Student: The target is a YlxR domain-containing protein from Alphaproteobacteria: MISLNTHIPPPPEPFAFQQDPDPGTTGLEALEEEAIGGRRSPLRRCIVTGTVQDRSGMIRYAISPEGFVVPDLEGDLPGRGLWVTADRNVLIKAFKKSAFGRAARRSVRVDRNLPDLVEALLKRRCLDTIGLARRAGIAVAGFEKVREALKHGKAGVLLAASDGADDGRAKVRALAGEAPVIDLFDTGDLGHAFGRDHAVHAMLAPGRLAKRFLEDCRRYAGLRQSISGDGNCGPASAGRATDLTTS

The starting design is a 90-residue minibinder: MEFDKEDFLKFKKVVEAEYKFLKKELKKKNFSKKQKKVLKIKIRVLKTVLDIIKVLEKFGGSDDRDYYYAIFVIDYILRVFRKYLKDKKK

In silico complex, binder last:
């Protein structure tokens, strides 16, 4: 077996491991307990808005020993989490309000690209979930395979490439019935998730993985950049326009 | 400043190699449930690092300042990984 620590460049000089996985219970944990009535709850308080909500619509951030704010979509990083609603405008307000530093009770460094980083990481997470579903045998790609699969049961999620023809998306929506339709990813993105050059249509079977995919899509849609005229439309509308909240 | 794109790319190669190695090791059916759990955690951490690396490559282009943040973030995550690596020696 090869040890990773012998082949990785040394860390930057100022790394201090004193900020271990258990930095103690500080104001953030106390606020969560007071606001949500218990530590078993999936509820978290957004450090920007003060709103208590389900963590499935939020993103966790950790503070590095050097004070950098680091997105933690998997929840694997040590220490207490700082939670922010999965909405680009809310995250941008965190800079204006110094919300990370206030919640962490220390000086922090927030990279100017943090919203774009989080958006890109969420996109990758969504596409990785599609790949996992394919390997688990609960996803199919291709219009004919989707249509055949729908003869034998309901879809958990239908996928239509964002850069596909309008009539192709309309065909998928017509087949969907009440199933959610996600059109957040282009043909190249979907293709890579299925191990192909491109994919225009796909489906995930109902179940836990489809539910997690939809939750991640909602977060991703909330972090997507608006190009024009959007104003304060709030979280992403594409996935939200379908009934993503029914499960 | 102390770190540049070349340092970042060396880091990326090391992480990619270890990720591929551990993925290969996981396919072996000889591990106990506990050993598989540890290996899966390591793979998840390396995947997180690789995802951040790949996203930051898109941002970094020609601006060395963006690699400064990337290197500190990645170093943080790999220090967490080193902790798990030491624990597997049991």
């Amino acid at each position: 077996m090869i040890s990773l620590n012998t082949h990785i460049p040394p860390p930057p000089e100022p790394f201090a491991f004193q900020q271990d996985p258990d930095p103690g219970t500080t104001g953030l944990e106390a606020l969560e307990e007071e606001a949500i009535g218990g530590r078993r709850s999936p509820l978290r308080r957004c450090i920007v808005t003060g709103t208590v909500q389900d963590r499935s619509g939020m993103i966790r951030y950790a503070i590095s020993p050097e004070g950098f704010v680091v997105p933690d979509l998997e929840g694997d990083l040590p220490g207490r989490g700082l939670w922010v609603t999965a909405d680009r405008n809310v995250l941008i307000k965190a800079f204006k309000k110094s919300a990370f530093g206030r919640a962490a009770r220390r000086s922090v460094r927030v990279d100017r690209n943090l919203p774009d980083l989080v958006e890109a990481l969420l996109k990758r997470r969504c596409l990785d979930t599609i790949g996992l579903a394919r390997r688990a045998g609960i996803a199919v790609a291709g219009f004919e395979k989707v249509r055949e699969a729908l003869k034998h049961g309901k879809a958990g999620v239908l996928l239509a490439a964002s850069d596909g023809a309008d009539d192709g998306r309309a065909k998928v929506r017509a087949l969907a019935g009440e199933a959610p339709v996600i059109d957040l990813f282009d043909t190249g993105d979907l293709g890579h998730a299925f191990g192909r050059d491109h994919a225009v249509h796909a489906m995930l079977a109902p179940g836990r993985l489809a539910k997690r995919f939809l939750e991640d899509c909602r977060r991703y849609a909330g972090l997507r950049q608006s190009i024009s005229g959007d104003g304060n439309c709030g979280p992403a509308s594409a996935g939200r326009a379908t009934d993503l909240t029914t499960s | 400043m102390e770190f540049d794109k070349e340092d970042f790319l060396k880091f990326k190669k090391v992480v990619e190699a270890e990720y591929k190695f551990l993925k290969k090791e996981l396919k072996k059916k000889n591990f106990s449930k506990k050993q598989k759990k540890v290996l899966k955690i390591k793979i998840r951490v390396l995947k997180t690092v690789l995802d951040i690396i790949k996203v930051l490559e898109k941002f970094g282009g020609s601006d060395d300042r963006d690699y400064y943040y990337a290197i500190f973030v990645i170093d943080y995550i790999l220090r967490v990984f080193r902790k798990y690596l030491k624990d597997k020696k049991k």

How does it sit?

Tutor: Every structure and outcome here is a computational prediction, not an assay result. On binder helix 2, Ile52, Val55, Leu56 and Phe59 cover a hydrophobic patch around target Leu117 and Leu121, while Arg44 and Asp51 form salt bridges with target Asp76 and Arg124, respectively. On helix 3, Tyr76 lies against target Ile63, Ser64, Pro65 and Pro78.

Student: Is the first trial, E18V, a predicted upgrade or downgrade for binding?

Tutor: Neither; a sideways move. The pose shifts, but neither glutamate nor valine at this helix 1 position keeps steady contact with the target. The starting design stays.

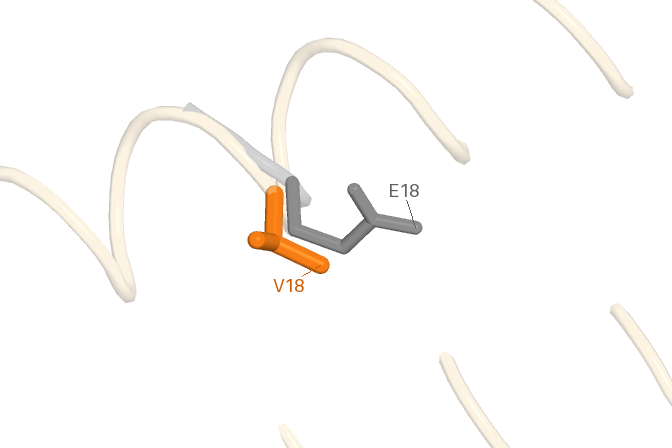
E18V, with the old side chain gray and the new orange; target residues, blue in close-ups, are too distant to appear here. The close-ups each come from a single predicted structure, whose polar contacts are dashed; the discussion ignores those that don't recur across predictions.

Student: True or false: V38I/I41H/D66T strengthens predicted binding.

Tutor: True, it improves, and all three mutations carry forward. On helix 2, His41 touches target Asp76 and hydrogen-bonds to its backbone, where Ile41 had no steady partner. Binder position 38 has none before or after, and Thr66 gives up Asp66's bonds to target Arg112 and Asn113. Histidine's polar ring may help, but its effect is not isolated.

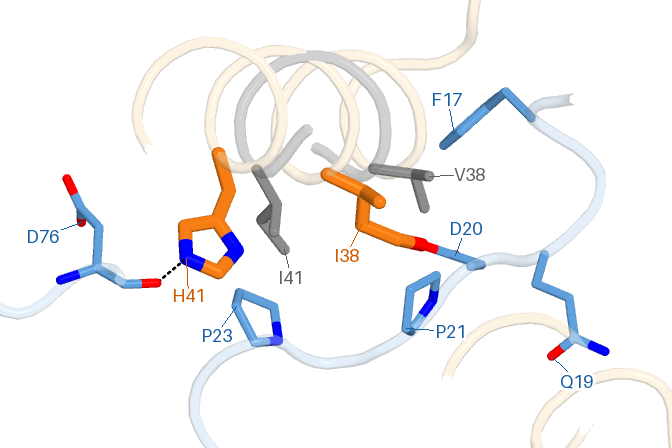
I41H and V38I, with target residues including Phe17, Pro23 and Asp76.

Student: Verdict on R65N?

Tutor: Predicted beneficial, so it is kept. On helix 3, Arg65 had a salt bridge with target Asp111, whereas Asn65 has no lasting contact. The pose shifts and binder Ile77 meets target Pro78, but the local contacts don't explain the gain.

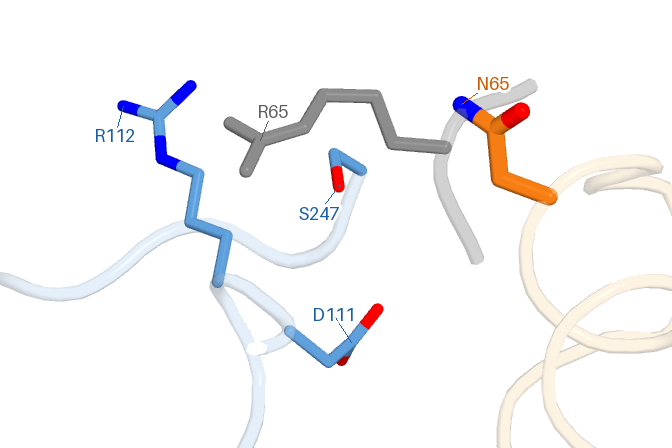
R65N, with target Asp111, Arg112 and Ser247.

Student: After Y76W, is the binder expected to attach better?

Tutor: Yes, it is, and this becomes the best design so far. Tyr76 hydrogen-bonded to the backbone of target Pro78. Trp76 loses that bond and contact with target Ala62, but adds Ile63 and Leu77 while still touching Ser64, Pro65, Val70 and Pro78. The larger ring probably fills this mostly nonpolar site better. Binder helix 1 also gains contacts with target Pro9 and Pro14.

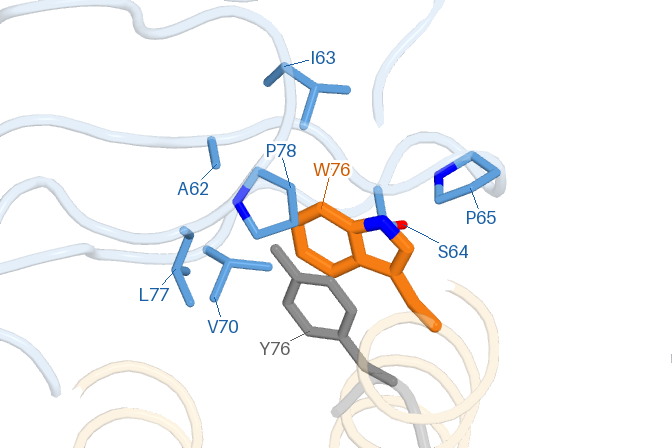
Y76W, with target residues including Ile63, Pro65, Val70, Leu77 and Pro78.

Student: Is F31H/I52T/F59R predicted to improve on the best design so far?

Tutor: No, a large step backward. In a binder loop, His31 loses Phe31's contact with target Gly24. Ile52 rested against target Leu121, which Thr52 only grazes. Phe59 covered target Asp116, Leu117 and Ala120, whereas Arg59 meets Asn113 instead. Polar side chains probably suit the leucine patch poorly, though the blame cannot be apportioned.

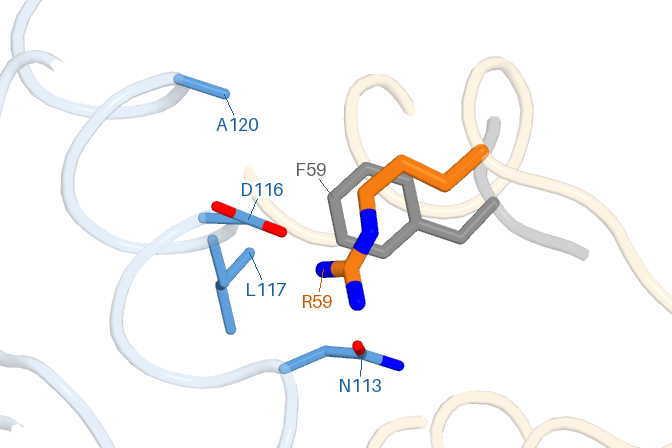
F59R, with target Asn113, Asp116, Leu117 and Ala120.

Student: Is Y84N a computed upgrade or downgrade?

Tutor: Neither, so it is not kept. On helix 3, Tyr84 touched target Thr26, Gly27, Glu29 and Ala30, hydrogen-bonding to Ala30's backbone. Asn84 holds none of these, suggesting that they are dispensable.

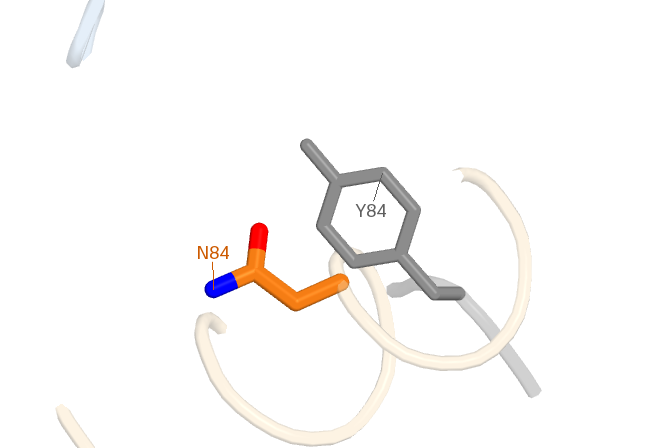
Y84N, with no target residue near enough to draw.

Student: True or false: F11Y/E18I/L39K strengthens modelled binding.

Tutor: False; it is essentially unchanged. On helix 1, Phe11 lay along target Pro9 through Pro12, and Tyr11 retains only Pro12. Ile18 touches target Ile8, where Glu18 had come to meet Pro14 and Phe15. On helix 2, Lys39 loses Leu39's contact with target Pro23. New contacts with target Glu32 and Ile36 may compensate.

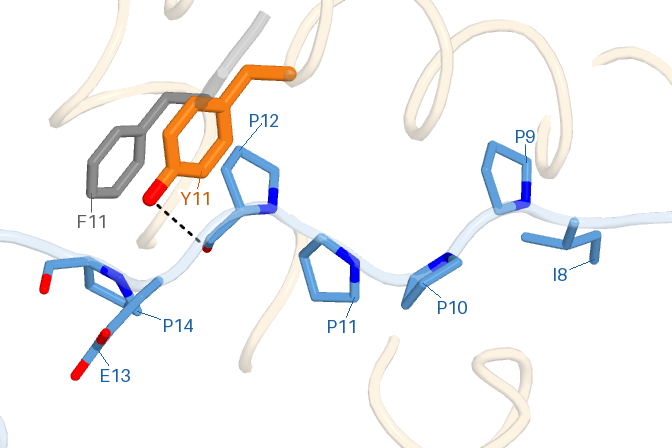
F11Y, with target Ile8 through Pro14.

Student: Verdict on K20E?

Tutor: Neutral in the prediction. Neither side chain at this helix 1 position engages the target, which may be why reversing the charge is tolerated. Nearby contacts with target Pro9 and Pro14 disappear without evident cost.

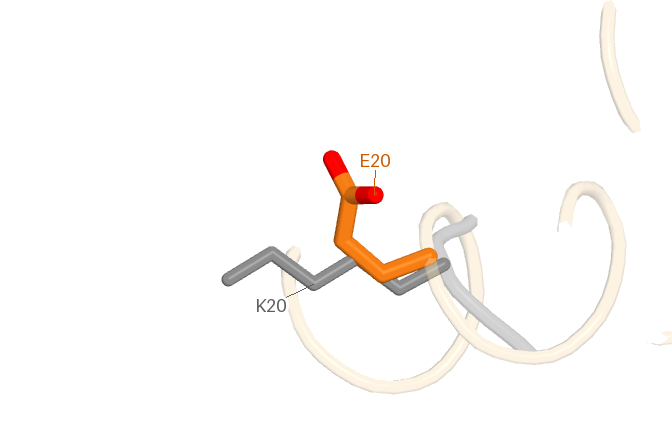
K20E, with no target residue close enough to show.

Student: After F11V/L78M/R82I, is the binder predicted to attach better?

Tutor: No, less well. Val11 loses Phe11's contacts with the target's prolines. On helix 3, Met78 meets target Phe15, where Leu78 met Pro12. Arg82 spanned target Pro12 through Phe15 and hydrogen-bonded to Glu13's backbone; Ile82, whose side chain cannot make that bond, retains only Phe15. Poorer coverage of this stretch is a plausible cause, with no single mutation isolated.

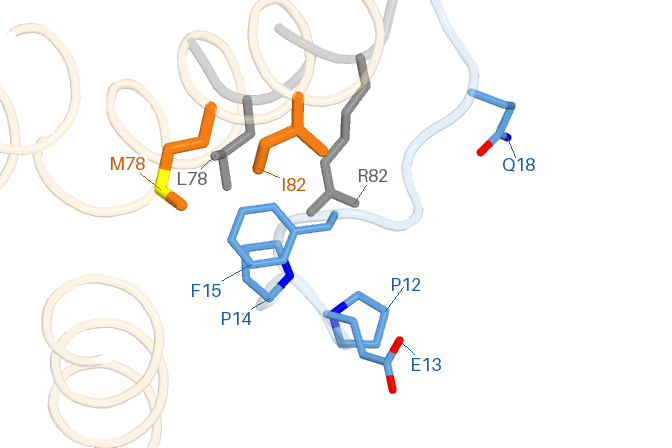
R82I and L78M, with target Pro12 through Phe15 and Gln18.

Student: Is F72S a predicted improvement on the best design so far?

Tutor: No, roughly equal. On helix 3, Phe72 touched target Thr6, Pro9, Glu66 and Phe68. Ser72 still meets Phe68 and hydrogen-bonds to Glu66, perhaps offsetting the loss of the ring.

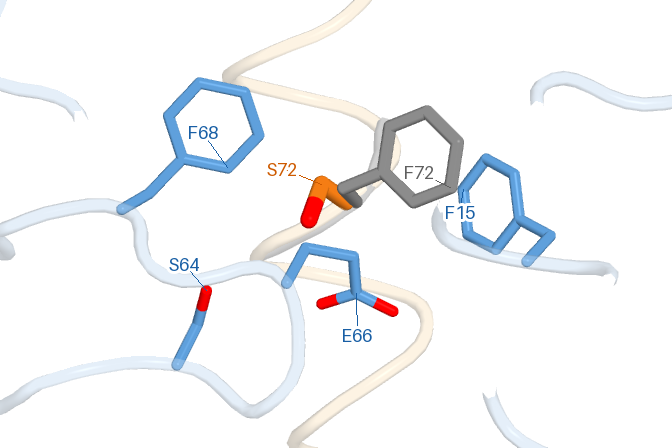
F72S, with target Phe15, Ser64, Glu66 and Phe68.

Student: For predicted binding, is K34R/F81V/R82E an upgrade or a downgrade?

Tutor: A downgrade. None of the new side chains holds a steady contact. Lys34, on helix 2, only brushed target Glu32, but Phe81, on helix 3, sat against target Phe15 and Leu31, and Arg82 bonded to the backbone of target Glu13. Valine has less reach, and glutamate cannot donate that hydrogen bond, so either change could contribute.

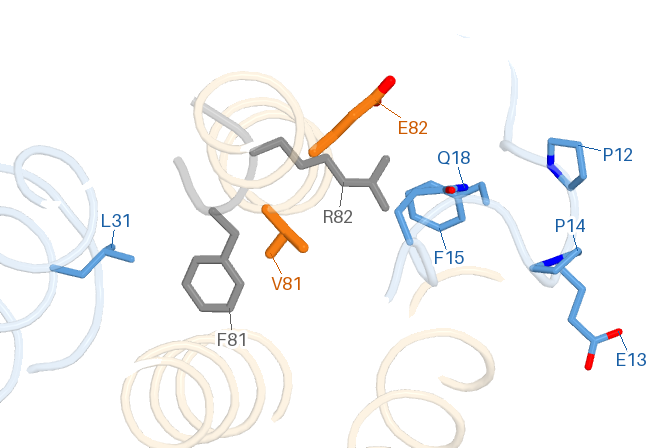
R82E and F81V, with target residues including Glu13, Phe15 and Leu31.

Student: True or false: E18N/L56M/Y84H strengthens computed binding.

Tutor: False; it stays about the same. Binder position 18 trades target Pro14 and Phe15 for Phe17. Met56 touches target Leu117 as Leu56 did, preserving a hydrophobic pairing. His84 hydrogen-bonds to the target backbone at Gly27 and Glu29, replacing Tyr84's bond to Ala30. These look like even exchanges.

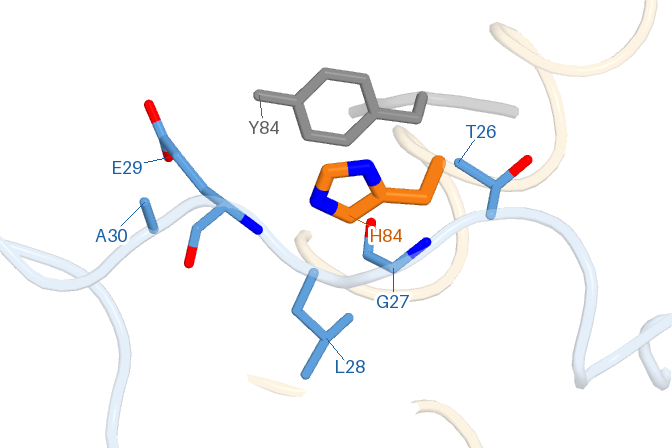
Y84H, with target Thr26 through Ala30.

Student: Verdict on N65E?

Tutor: Predicted neutral. Binder Asn65 only skimmed target Met1 and Ile2, and Glu65 has no steady partner. Since the two fare alike, the earlier gain may owe more to removing arginine than to adding asparagine.

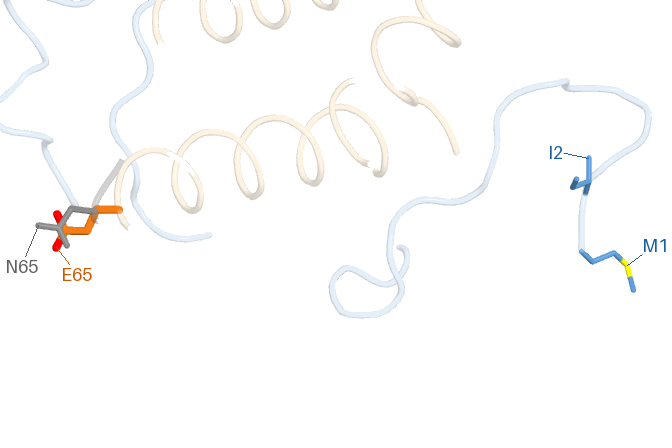
N65E, with target Met1 and Ile2.

Student: After L78R, is the binder expected to attach better?

Tutor: No, less well. Binder Leu78 rested on target Pro12, while Arg78 finds no stable contact. The pose shifts and binder helix 1 loses contacts with the target's prolines. A charged group probably fits badly beside this nonpolar stretch.

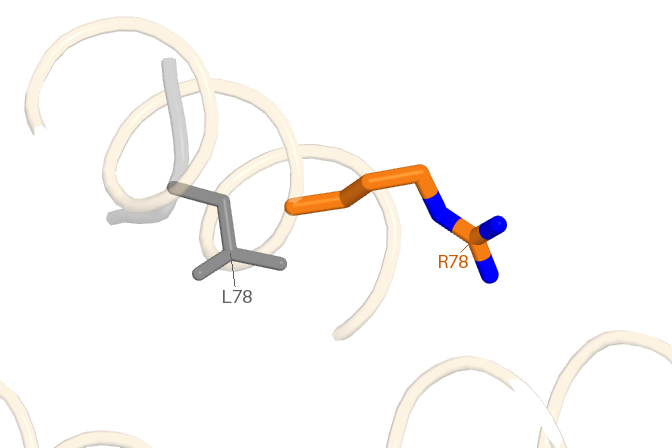
L78R, with no target residue within drawing range.

Student: Is F72Y predicted to improve on the best design so far?

Tutor: No, roughly equal. Like Phe72, Tyr72 touches target Pro9, Glu66 and Phe68. It swaps target Thr6 for Pro12 and adds hydrogen bonds to the backbone of Pro9 and Pro10. With serine also tolerated, this position seems permissive, and extra hydrogen bonds need not bring a gain.

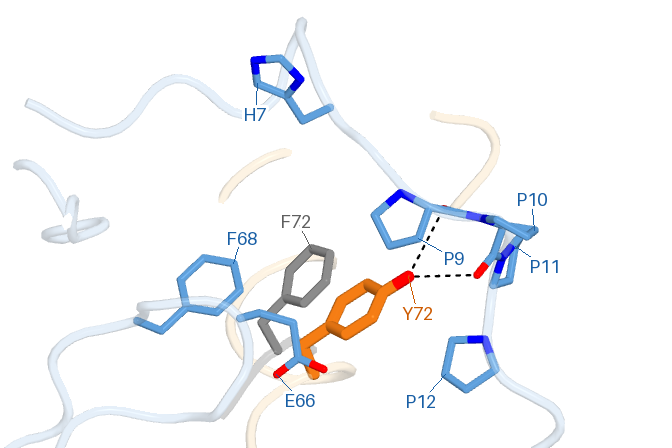
F72Y, with target residues including Pro9, Pro10, Pro12, Glu66 and Phe68.

Student: Is L39F/V55L/F81L a modelled upgrade or downgrade?

Tutor: A downgrade. Phe39 loses Leu39's contact with target Pro23. Leu55 meets target Leu117, Ala120 and Leu121 just as Val55 did. Leu81 only grazes target Ile8, giving up Phe81's contacts with Phe15 and Leu31. Both trials that replace binder Phe81 fare worse, hinting that its ring matters, though both include other mutations.

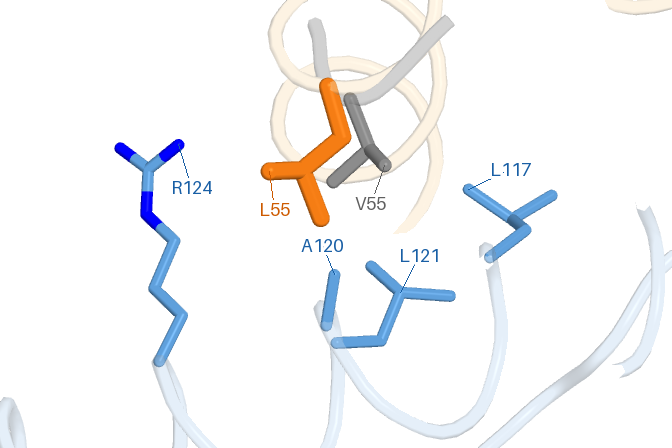
V55L, with target Leu117, Ala120, Leu121 and Arg124.

Student: Which design is best overall?

Tutor: The one carrying V38I/I41H/R65N/D66T/Y76W. It is predicted to bind far better than the start, with a confidently modelled interface. Its sequence is: MEFDKEDFLKFKKVVEAEYKFLKKELKKKNFSKKQKKILKHKIRVLKTVLDIIKVLEKFGGSDDNTYYYAIFVIDWILRVFRKYLKDKKK

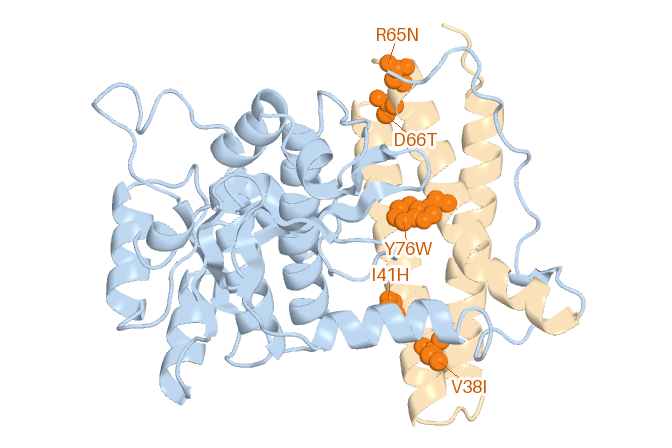
The whole final complex, with the target pale blue, the binder pale orange and side chains that differ from the start as orange spheres.

Student: What does this target want from a binder?

Tutor: The predictions favor tryptophan at binder position 76, among target Ile63, Val70, Leu77 and Pro78, and leucine over arginine at 78, beside target Pro12. At binder position 65, asparagine or glutamate is preferable to arginine. Those preferences come from single mutations.

Less certainly, the combined trials favor hydrophobic Ile52 and Phe59 against target Leu121 and Leu117, aromatic Phe81 against target Phe15, and His41 and Arg82 hydrogen-bonding to the target backbone. Binder positions 20, 72 and 84 tolerate the substitutions tried. The changes to avoid appear to be polar or charged replacements facing the target's leucine patch, a positive charge at binder position 78, and shorter side chains at 81 and 82.